# Reshaping a nanobody's interface with a BON domain protein

The target was a BON domain-containing protein from Paraburkholderia, possibly just one domain of it, and the binder was a 122-residue nanobody. All structures and outcomes described here were computed rather than measured.

Target sequence: MTEASGGMTAPINPKDNFALRRRVYAAIAQHKEINAGNISVVVKRGVVTLDGTVADASQVGEATEITKGVPGVTSVTNRLTVKKPFGSQ

Starting nanobody: QVQLQESGGGLVQAGGSLRLSCAVSGSTLIIDMMGWYRQAPGKQREFVASIFIDGVPIYRDSVKGRFTISRDNAKNTVYLQMNSLKPEDTAVYYCNAILRSSDGDYLGGTYWGQGTQVTVSS

A model of the two together, with the target as the first chain:
Amino acid sequence: MTEASGGMTAPINPKDNFALRRRVYAAIAQHKEINAGNISVVVKRGVVTLDGTVADASQVGEATEITKGVPGVTSVTNRLTVKKPFGSQ
Amino acid sequence: QVQLQESGGGLVQAGGSLRLSCAVSGSTLIIDMMGWYRQAPGKQREFVASIFIDGVPIYRDSVKGRFTISRDNAKNTVYLQMNSLKPEDTAVYYCNAILRSSDGDYLGGTYWGQGTQVTVSS
Repeated sequence: MTEASGGMTAPINPKDNFALRRRVYAAIAQHKEINAGNISVVVKRGVVTLDGTVADASQVGEATEITKGVPGVTSVTNRLTVKKPFGSQ
Repeated sequence: QVQLQESGGGLVQAGGSLRLSCAVSGSTLIIDMMGWYRQAPGKQREFVASIFIDGVPIYRDSVKGRFTISRDNAKNTVYLQMNSLKPEDTAVYYCNAILRSSDGDYLGGTYWGQGTQVTVSS
């Protein structure tokens, strides 16, 4: 962790929310096992909400961890559900 | 209702070029991101390229330098210029759109086109 703290002013402006959302999508999209096209990303003051579907339960955690690693993310609200494969029980 | 319609696929020889288009209709929300995924038989659908509303693109490494994504916000249309095509680019290409409200507080959902076939012969 480098010293990124120092500003006590407005740490996030509206353009920063858009840039952060872009970084989150880019990070998820690099993981080929996860279909980022099924995931909506909402960013509000560093809080990221993930909504949509993933292929299995392990990808819920994986997408959350990827998102937490993105610079500027302070917390993640995970609203992802598992897309049920046909024929599953 | 939101609809995505791809066009521009076809058969082309290796080294050739194709340009894909995808028009988004029926949206009352902001189209925050548009992009292209592809799926070859027996494989998972994979990311190709995306472009955000401000024009910043993201590419899969294997297509950088060969493919160019662009969007026309007035027409709600995304394009994929594919140059130097290789047989491994053969797939059904799907348009994808991610929508949000203007204030960013609402989830606008994710949408997919029906796909357009791209076949690159050697």

Residues are numbered sequentially along each chain, without an antibody numbering scheme.

The starting design lay across a target helix, the following loop and nearby strands. From CDR1 and CDR2, Asp32 and Asp54 formed salt bridges with the helix's Arg21 and Arg22, while Met33 and Phe52 rested against its Tyr25. The nanobody's Tyr37, Asn96, Thr110 and Trp112 gathered around the target loop at Gly37 and Asn38. Further along, CDR3 crossed the strands, where its Asp105 paired with target Lys44.

Every swap was in the nanobody, and each mutant was built on the running best and compared with it.

## Threonine 110 to histidine

This CDR3 swap was predicted to be advantageous. Threonine had only packed against target Gly37 and Asn38. The longer histidine reached target Ile39 and hydrogen-bonded to Ser40 and the Asn38 backbone, which probably explained the gain. The mutant became the running best.

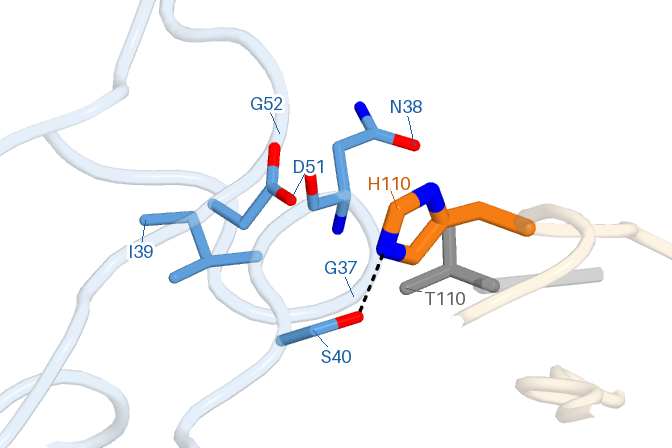
Threonine 110 to histidine beside target Asn38, Ile39 and Ser40, with the old side chain gray, the new one orange and target residues blue. These views use one predicted model apiece and draw its polar contacts as dashes; the discussion ignores those that don't recur across predictions.

## Asparagine 96 to serine

The modelled interaction got much weaker, and no reliable pose emerged. Asn96, in CDR3, had packed against target Gly37 and hydrogen-bonded to its backbone. Glycine leaves the main chain exposed, and serine may have been too short to cover it.

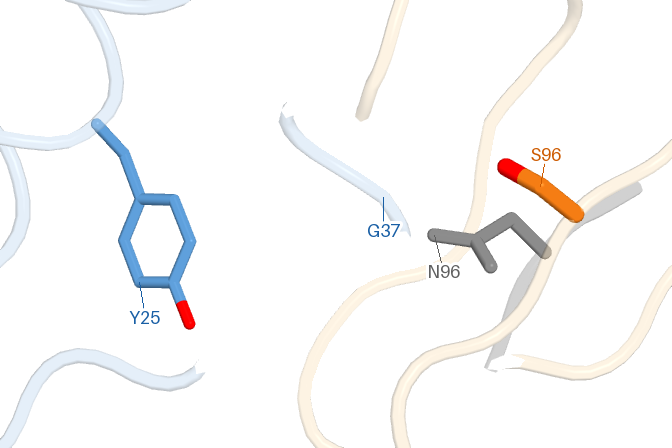
Asparagine 96 to serine, near target Tyr25 and Gly37.

## Aspartate 54 to leucine and histidine 110 to glutamate

This pair was predicted to be severely damaging, leaving the binder's placement uncertain. Leucine could not keep the CDR2 salt bridge to target Arg22, and glutamate replaced the ring that had bonded to target Asn38 and Ser40. Either could have been responsible.

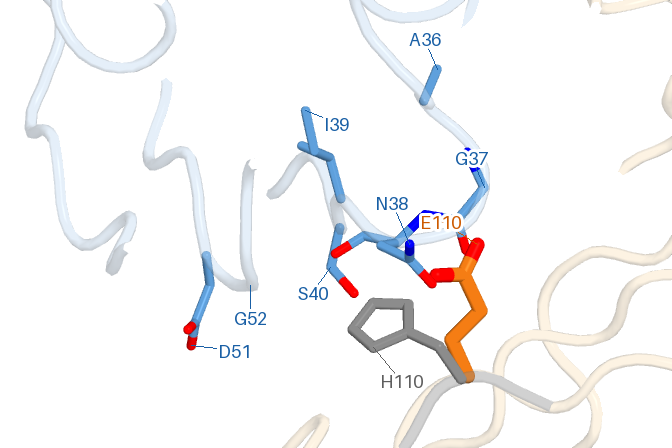
Histidine 110 to glutamate near target Asn38, Ser40 and Asp51, with the mutant laid onto the earlier pose.

## Isoleucine 98 to leucine and aspartate 105 to serine

These CDR3 swaps were predicted to diminish binding. Position 98 only grazed the target with either side chain. Ser105 gave up aspartate's packing on target Val42 and salt bridge to Lys44, while the nanobody's His110 shifted its backbone bonding from target Asn38 to Gly37 and Ile39. No single cause could be isolated.

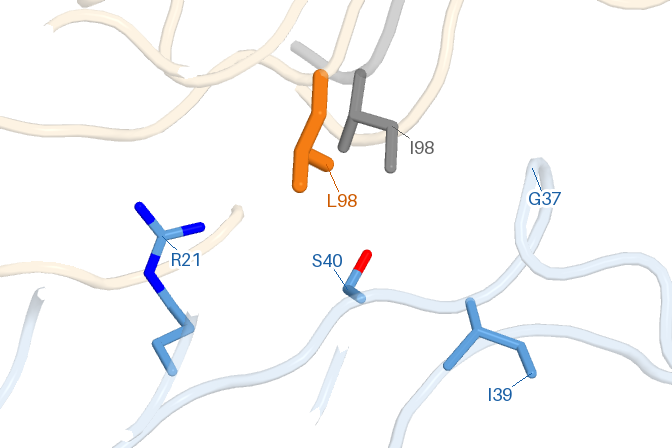
Isoleucine 98 to leucine, among target Arg21, Gly37, Ile39 and Ser40.

## Aspartate 32 to asparagine, serine 50 to arginine, phenylalanine 52 to leucine and isoleucine 58 to glutamine

Predicted binding diminished sharply, and the complex could not be modelled with confidence. All these positions faced the target helix. The mutant removed the charge paired with its Arg21, the ring covering Arg22 and Tyr25, and a hydrophobic contact with Ala26. It also brought positive charge toward an arginine-rich surface.

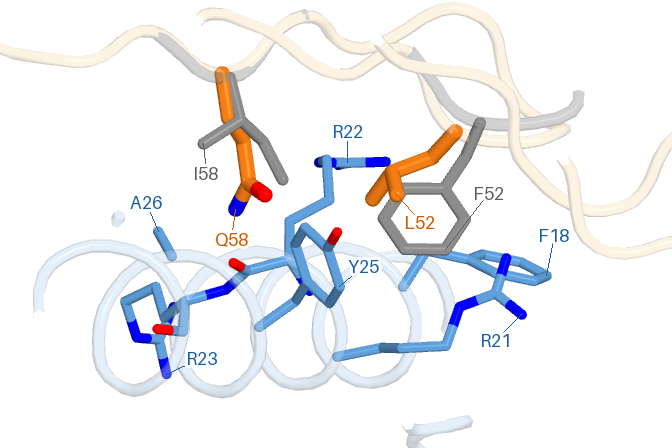
Isoleucine 58 to glutamine and phenylalanine 52 to leucine near target Arg22, Tyr25 and Ala26, overlaid on the earlier pose.

## Aspartate 32 to glutamate and tyrosine 59 to histidine

The modelled interaction became far weaker. Glutamate kept the charge but lost the salt bridge, merely brushing target Phe18 and Arg21, which suggested that length mattered too. In CDR2, His59 lost tyrosine's faint contact with target Gln30, and the nanobody's His110 also released the target Asn38 backbone.

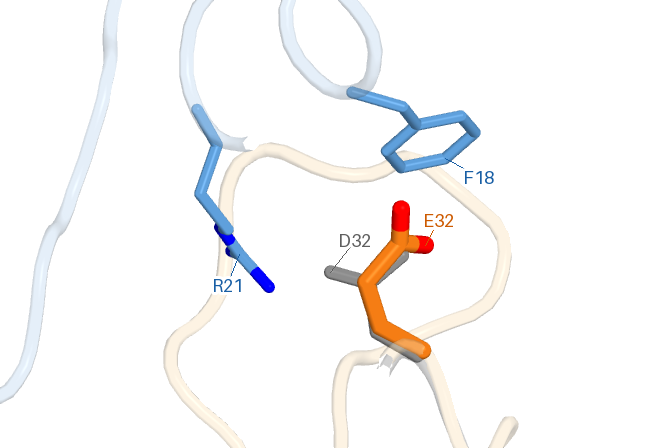
Aspartate 32 to glutamate beside target Phe18 and Arg21, with the old binder laid onto the new pose.

## Histidine 110 to asparagine

Alone, this swap was predicted to be highly damaging. Asparagine still hydrogen-bonded to target Ser40 and traded the Asn38 backbone for that of Gly37, but it no longer packed on Asn38 or Ile39. Hydrogen bonds apparently could not replace that close fit.

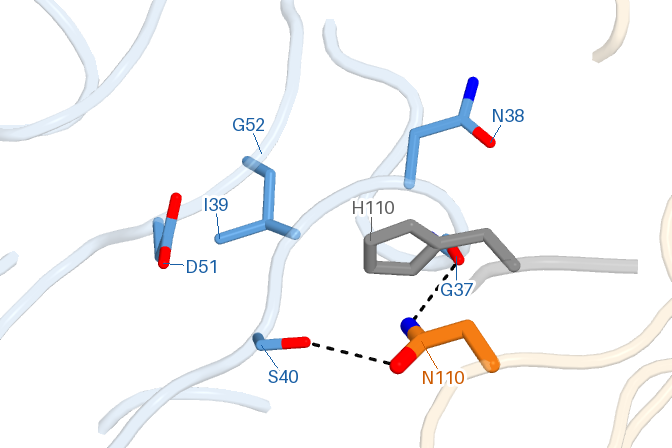
Histidine 110 to asparagine, beside target Gly37 through Ser40.

## Valine 56 to glycine and aspartate 105 to asparagine

Together, these swaps were predicted to boost binding. Both shed contacts: Gly56 in CDR2 scarcely reached target Arg22, where valine had packed, and Asn105 let go of target Val42 and Lys44. However, the nanobody's Asp54 now packed on target Phe18 and formed a salt bridge with Arg21. Glycine may have freed CDR2 to settle differently, though it was not tested alone. This mutant became the running best.

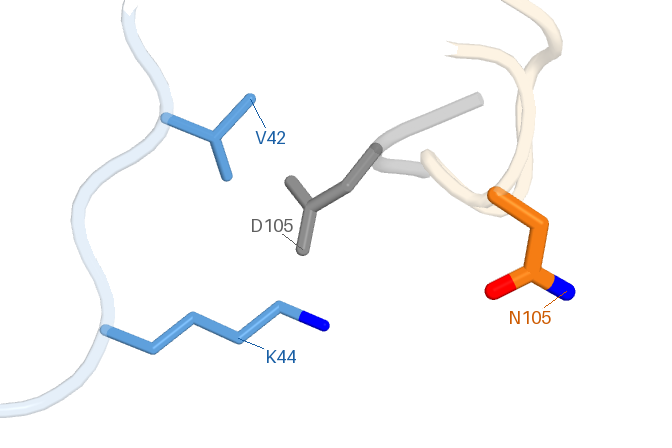
Aspartate 105 to asparagine, near target Val42 and Lys44.

## Aspartate 54 to histidine and isoleucine 58 to tyrosine

These CDR2 swaps were predicted to diminish binding greatly, and gave no dependable pose. Histidine removed the negative charge facing target Arg21. Tyrosine may also have been too bulky where isoleucine had fitted against target Arg22 and Ala26.

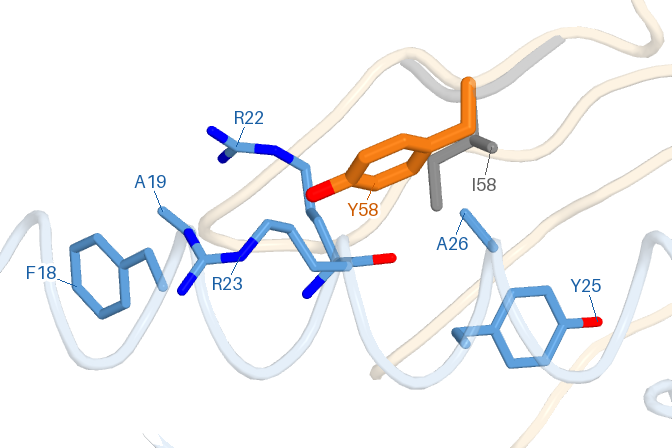
Isoleucine 58 to tyrosine near target Arg22, Tyr25 and Ala26, superposed on the earlier pose.

## Aspartate 32 to asparagine and tyrosine 59 to leucine

The modelled interaction got weaker. Asparagine resembles aspartate in shape but is neutral, and the salt bridge to target Arg21 dwindled to a glancing contact. That seemed the likelier cause, since Leu59 lost only a marginal contact with target Gln30.

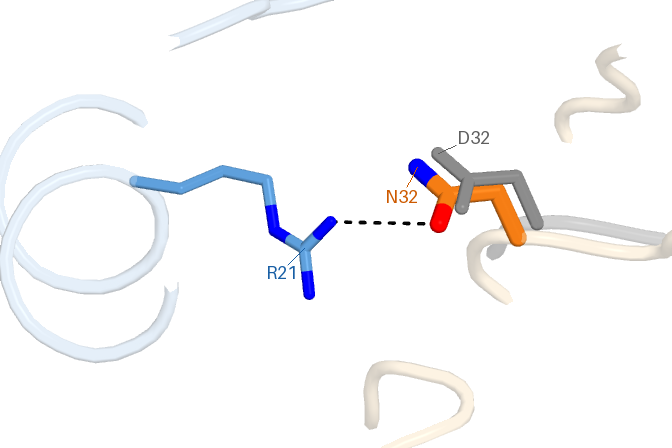
Aspartate 32 to asparagine, facing target Arg21.

## Aspartate 32 to serine

This swap was predicted to be very damaging, with no trustworthy placement of the nanobody. Small, neutral serine could not form the salt bridge to target Arg21. Made alone, the swap gave the clearest evidence that this CDR1 aspartate anchored the interface.

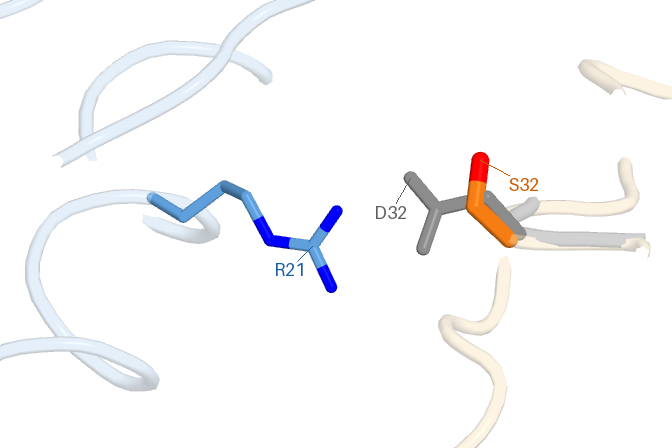
Aspartate 32 to serine opposite target Arg21, with the mutant set on the earlier pose.

## Methionine 33 to isoleucine and asparagine 105 to aspartate

The modelled interaction got stronger, and this mutant became the running best. In CDR1, isoleucine kept methionine's packing on target Tyr25 with a less flexible side chain, while the restored Asp105 regained its salt bridge to target Lys44. The nanobody's Ser50 and Ile98 also engaged target Tyr25, and its Tyr59 backbone bonded to target Gln30, although Asp54 lost its bridge to target Arg21. Either swap could have driven the gain.

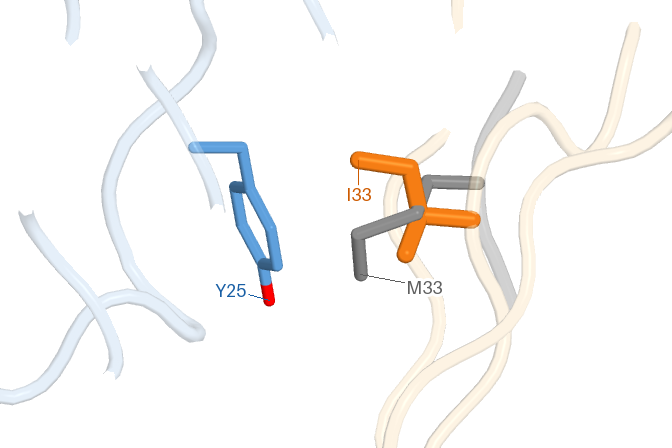
Methionine 33 to isoleucine, against target Tyr25.

## Phenylalanine 52 to serine and tyrosine 59 to phenylalanine

This CDR2 pair was predicted to be strongly damaging, and the pose became unreliable. Phe52 had spanned target Phe18, Arg21, Arg22 and Tyr25, a surface serine could not cover. That loss probably dominated, because position 59 had bonded to target Gln30 through its backbone, which phenylalanine retains.

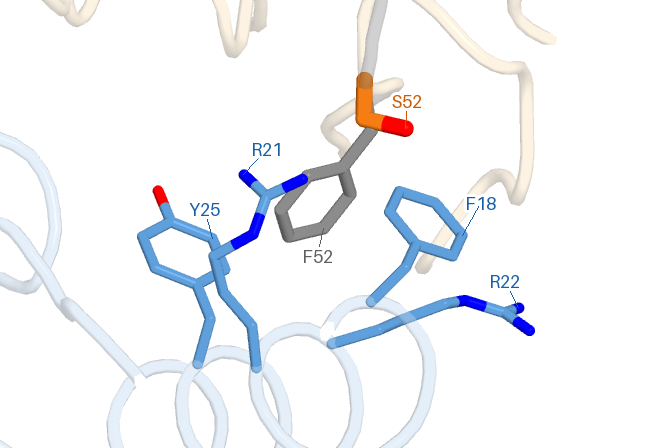
Phenylalanine 52 to serine among target Phe18, Arg21, Arg22 and Tyr25, placed on the earlier pose.

## Asparagine 96 to tyrosine, glycine 104 to threonine, leucine 107 to phenylalanine and histidine 110 to alanine

This remodelling of CDR3 was predicted to be advantageous. Tyr96 still packed on target Gly37 and, in place of asparagine's backbone bond, hydrogen-bonded to target Tyr25. The framework's Tyr37 left those residues for target Asn35 and Ala36. Phe107 lay over target Ser40, Asp51 and Gly52, giving up leucine's contact with Val42, while Thr104 only skimmed target Lys44.

Ala110 lost histidine's hydrogen bonds but kept its packing on target Asn38. The new aromatic rings may have compensated, although no swap could be credited individually. The mutant became the running best.

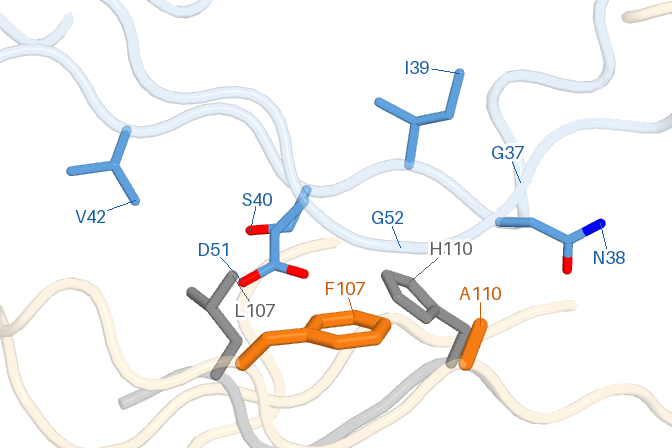
Histidine 110 to alanine and leucine 107 to phenylalanine, near target Asn38, Ser40, Asp51 and Gly52.

## Threonine 104 to isoleucine

This swap was predicted to be tolerated, with little change in binding. Threonine had brushed target Lys44, and isoleucine reached both it and Val42 only lightly, consistent with a peripheral position. The running best kept threonine.

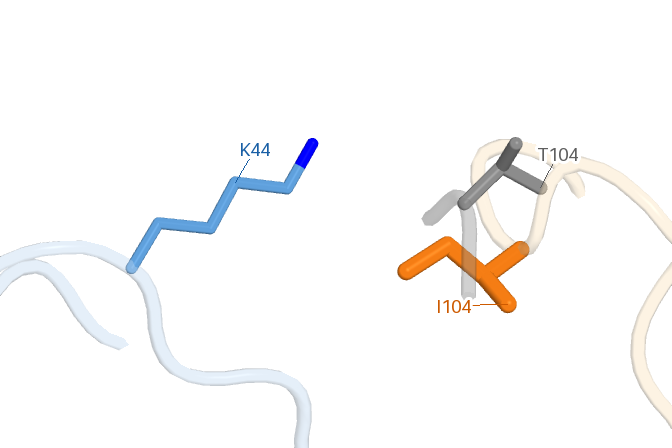
Threonine 104 to isoleucine, near target Lys44.

## Serine 50 to valine, tyrosine 96 to threonine, phenylalanine 107 to histidine and alanine 110 to serine

The modelled interaction weakened greatly. Val50 gained packing on target Tyr25, and Thr96, His107 and Ser110 hydrogen-bonded to target Gly37, Ser40 and Asn38, respectively. Yet position 96 lost its packing on target Gly37 and its bond to Tyr25, and the framework's Tyr37 moved back to those residues. The new polar contacts may not have repaid the cost of shedding water, but the contacts did not clearly explain so large a drop.

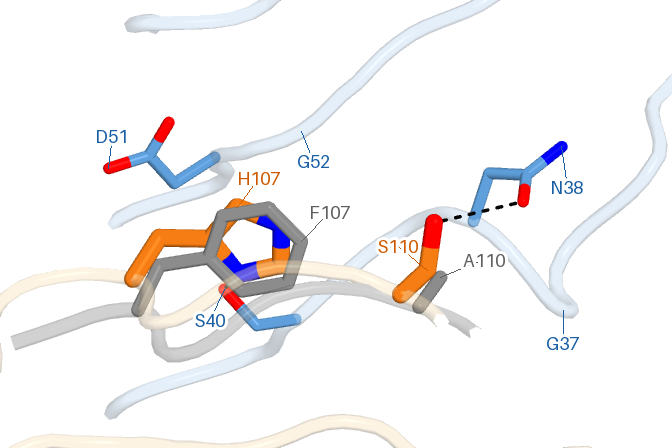
Phenylalanine 107 to histidine and alanine 110 to serine, beside target Asn38, Ser40, Asp51 and Gly52.

## Phenylalanine 52 to asparagine and aspartate 105 to serine

These swaps were predicted to diminish binding steeply, leaving no credible pose. Asparagine removed the ring lying on target Arg21, Arg22 and Tyr25, while serine replaced a residue packed on target Val42. The ring was the stronger suspect, since an earlier mutant had improved without Asp105.

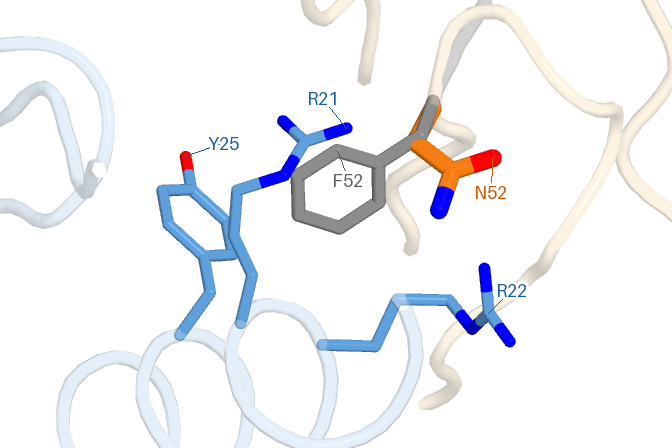
Phenylalanine 52 to asparagine near target Arg21, Arg22 and Tyr25, overlaid on the earlier pose.

## Glycine 55 to asparagine and aspartate 103 to threonine

The modelled interaction stayed about the same. In CDR2, where glycine had hardly met the target, Asn55 packed on target Phe18 and Arg22 and bonded to the Phe18 backbone. Position 103 in CDR3 made no lasting contact either way. The added contacts brought no evident gain, and neither swap was kept.

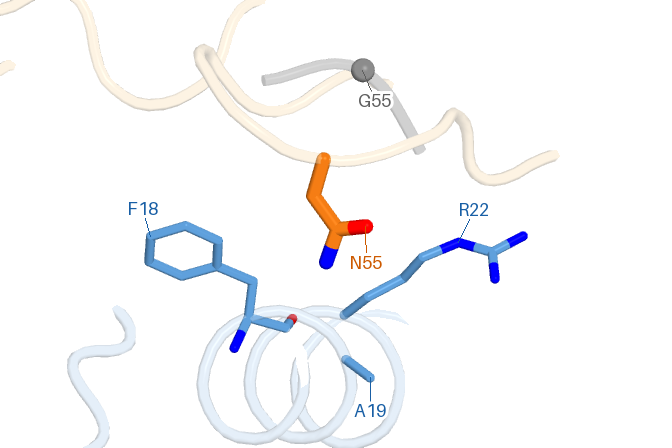
Glycine 55 to asparagine, beside target Phe18, Ala19 and Arg22.

## Serine 50 to glutamate and arginine 100 to threonine

This pair was predicted to be severely damaging, and the binder's position could not be established. Threonine removed a positive CDR3 charge close to target Arg21, which might have been expected to help. Glutamate, however, put a larger, charged group where serine had just grazed target Tyr25, and may have been crowded there. The cause remained unresolved.

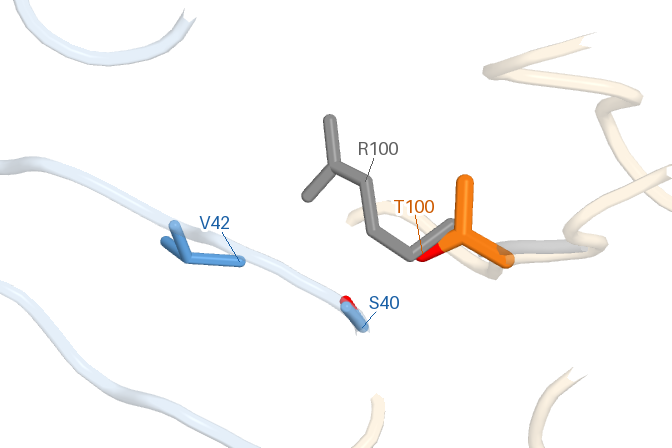
Arginine 100 to threonine with target Ser40 and Val42, the mutant laid onto the earlier pose.

## The overall best design

The overall best was the mutant that introduced Tyr96, Thr104, Phe107 and Ala110, and it also carried Ile33 and Gly56. Its predicted binding was far stronger than that of the starting design, with a confidently modelled interface.

Final nanobody: QVQLQESGGGLVQAGGSLRLSCAVSGSTLIIDIMGWYRQAPGKQREFVASIFIDGGPIYRDSVKGRFTISRDNAKNTVYLQMNSLKPEDTAVYYCYAILRSSDTDYFGGAYWGQGTQVTVSS

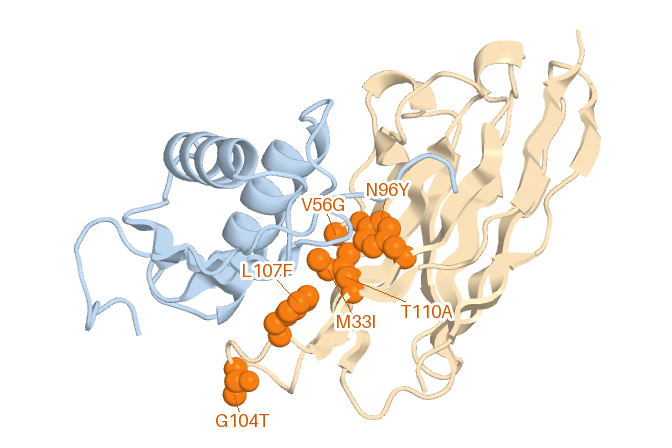
The whole final complex, with the target pale blue, the binder pale orange and side chains that differ from the start as orange spheres.

## What this target wants from a binder

Along the target helix, the predictions favored a short acidic side chain at binder position 32, paired with target Arg21, and another at 54, near target Arg22. They also favored an aromatic ring at binder position 52 and hydrophobic isoleucines at 33 and 58 around target Tyr25. The evidence was most direct for Asp32, since the others were changed only in combinations.

At the target loop and strands, the predictions favored close packing over simply adding hydrogen bonds. The best arrangement placed the binder's Tyr96 over target Gly37, Phe107 over target Ser40 and Gly52, and Ala110 and the untested Trp112 against target Asn38. Histidine suited binder position 110 before that remodelling, and positions 55, 103 and 104 tolerated change.

The predictions argued against neutralizing or lengthening the binder's Asp32, removing the ring at 52, shrinking 96 to serine or threonine, or placing asparagine at 110. With less certainty, they also disfavored large charged side chains at binder position 50.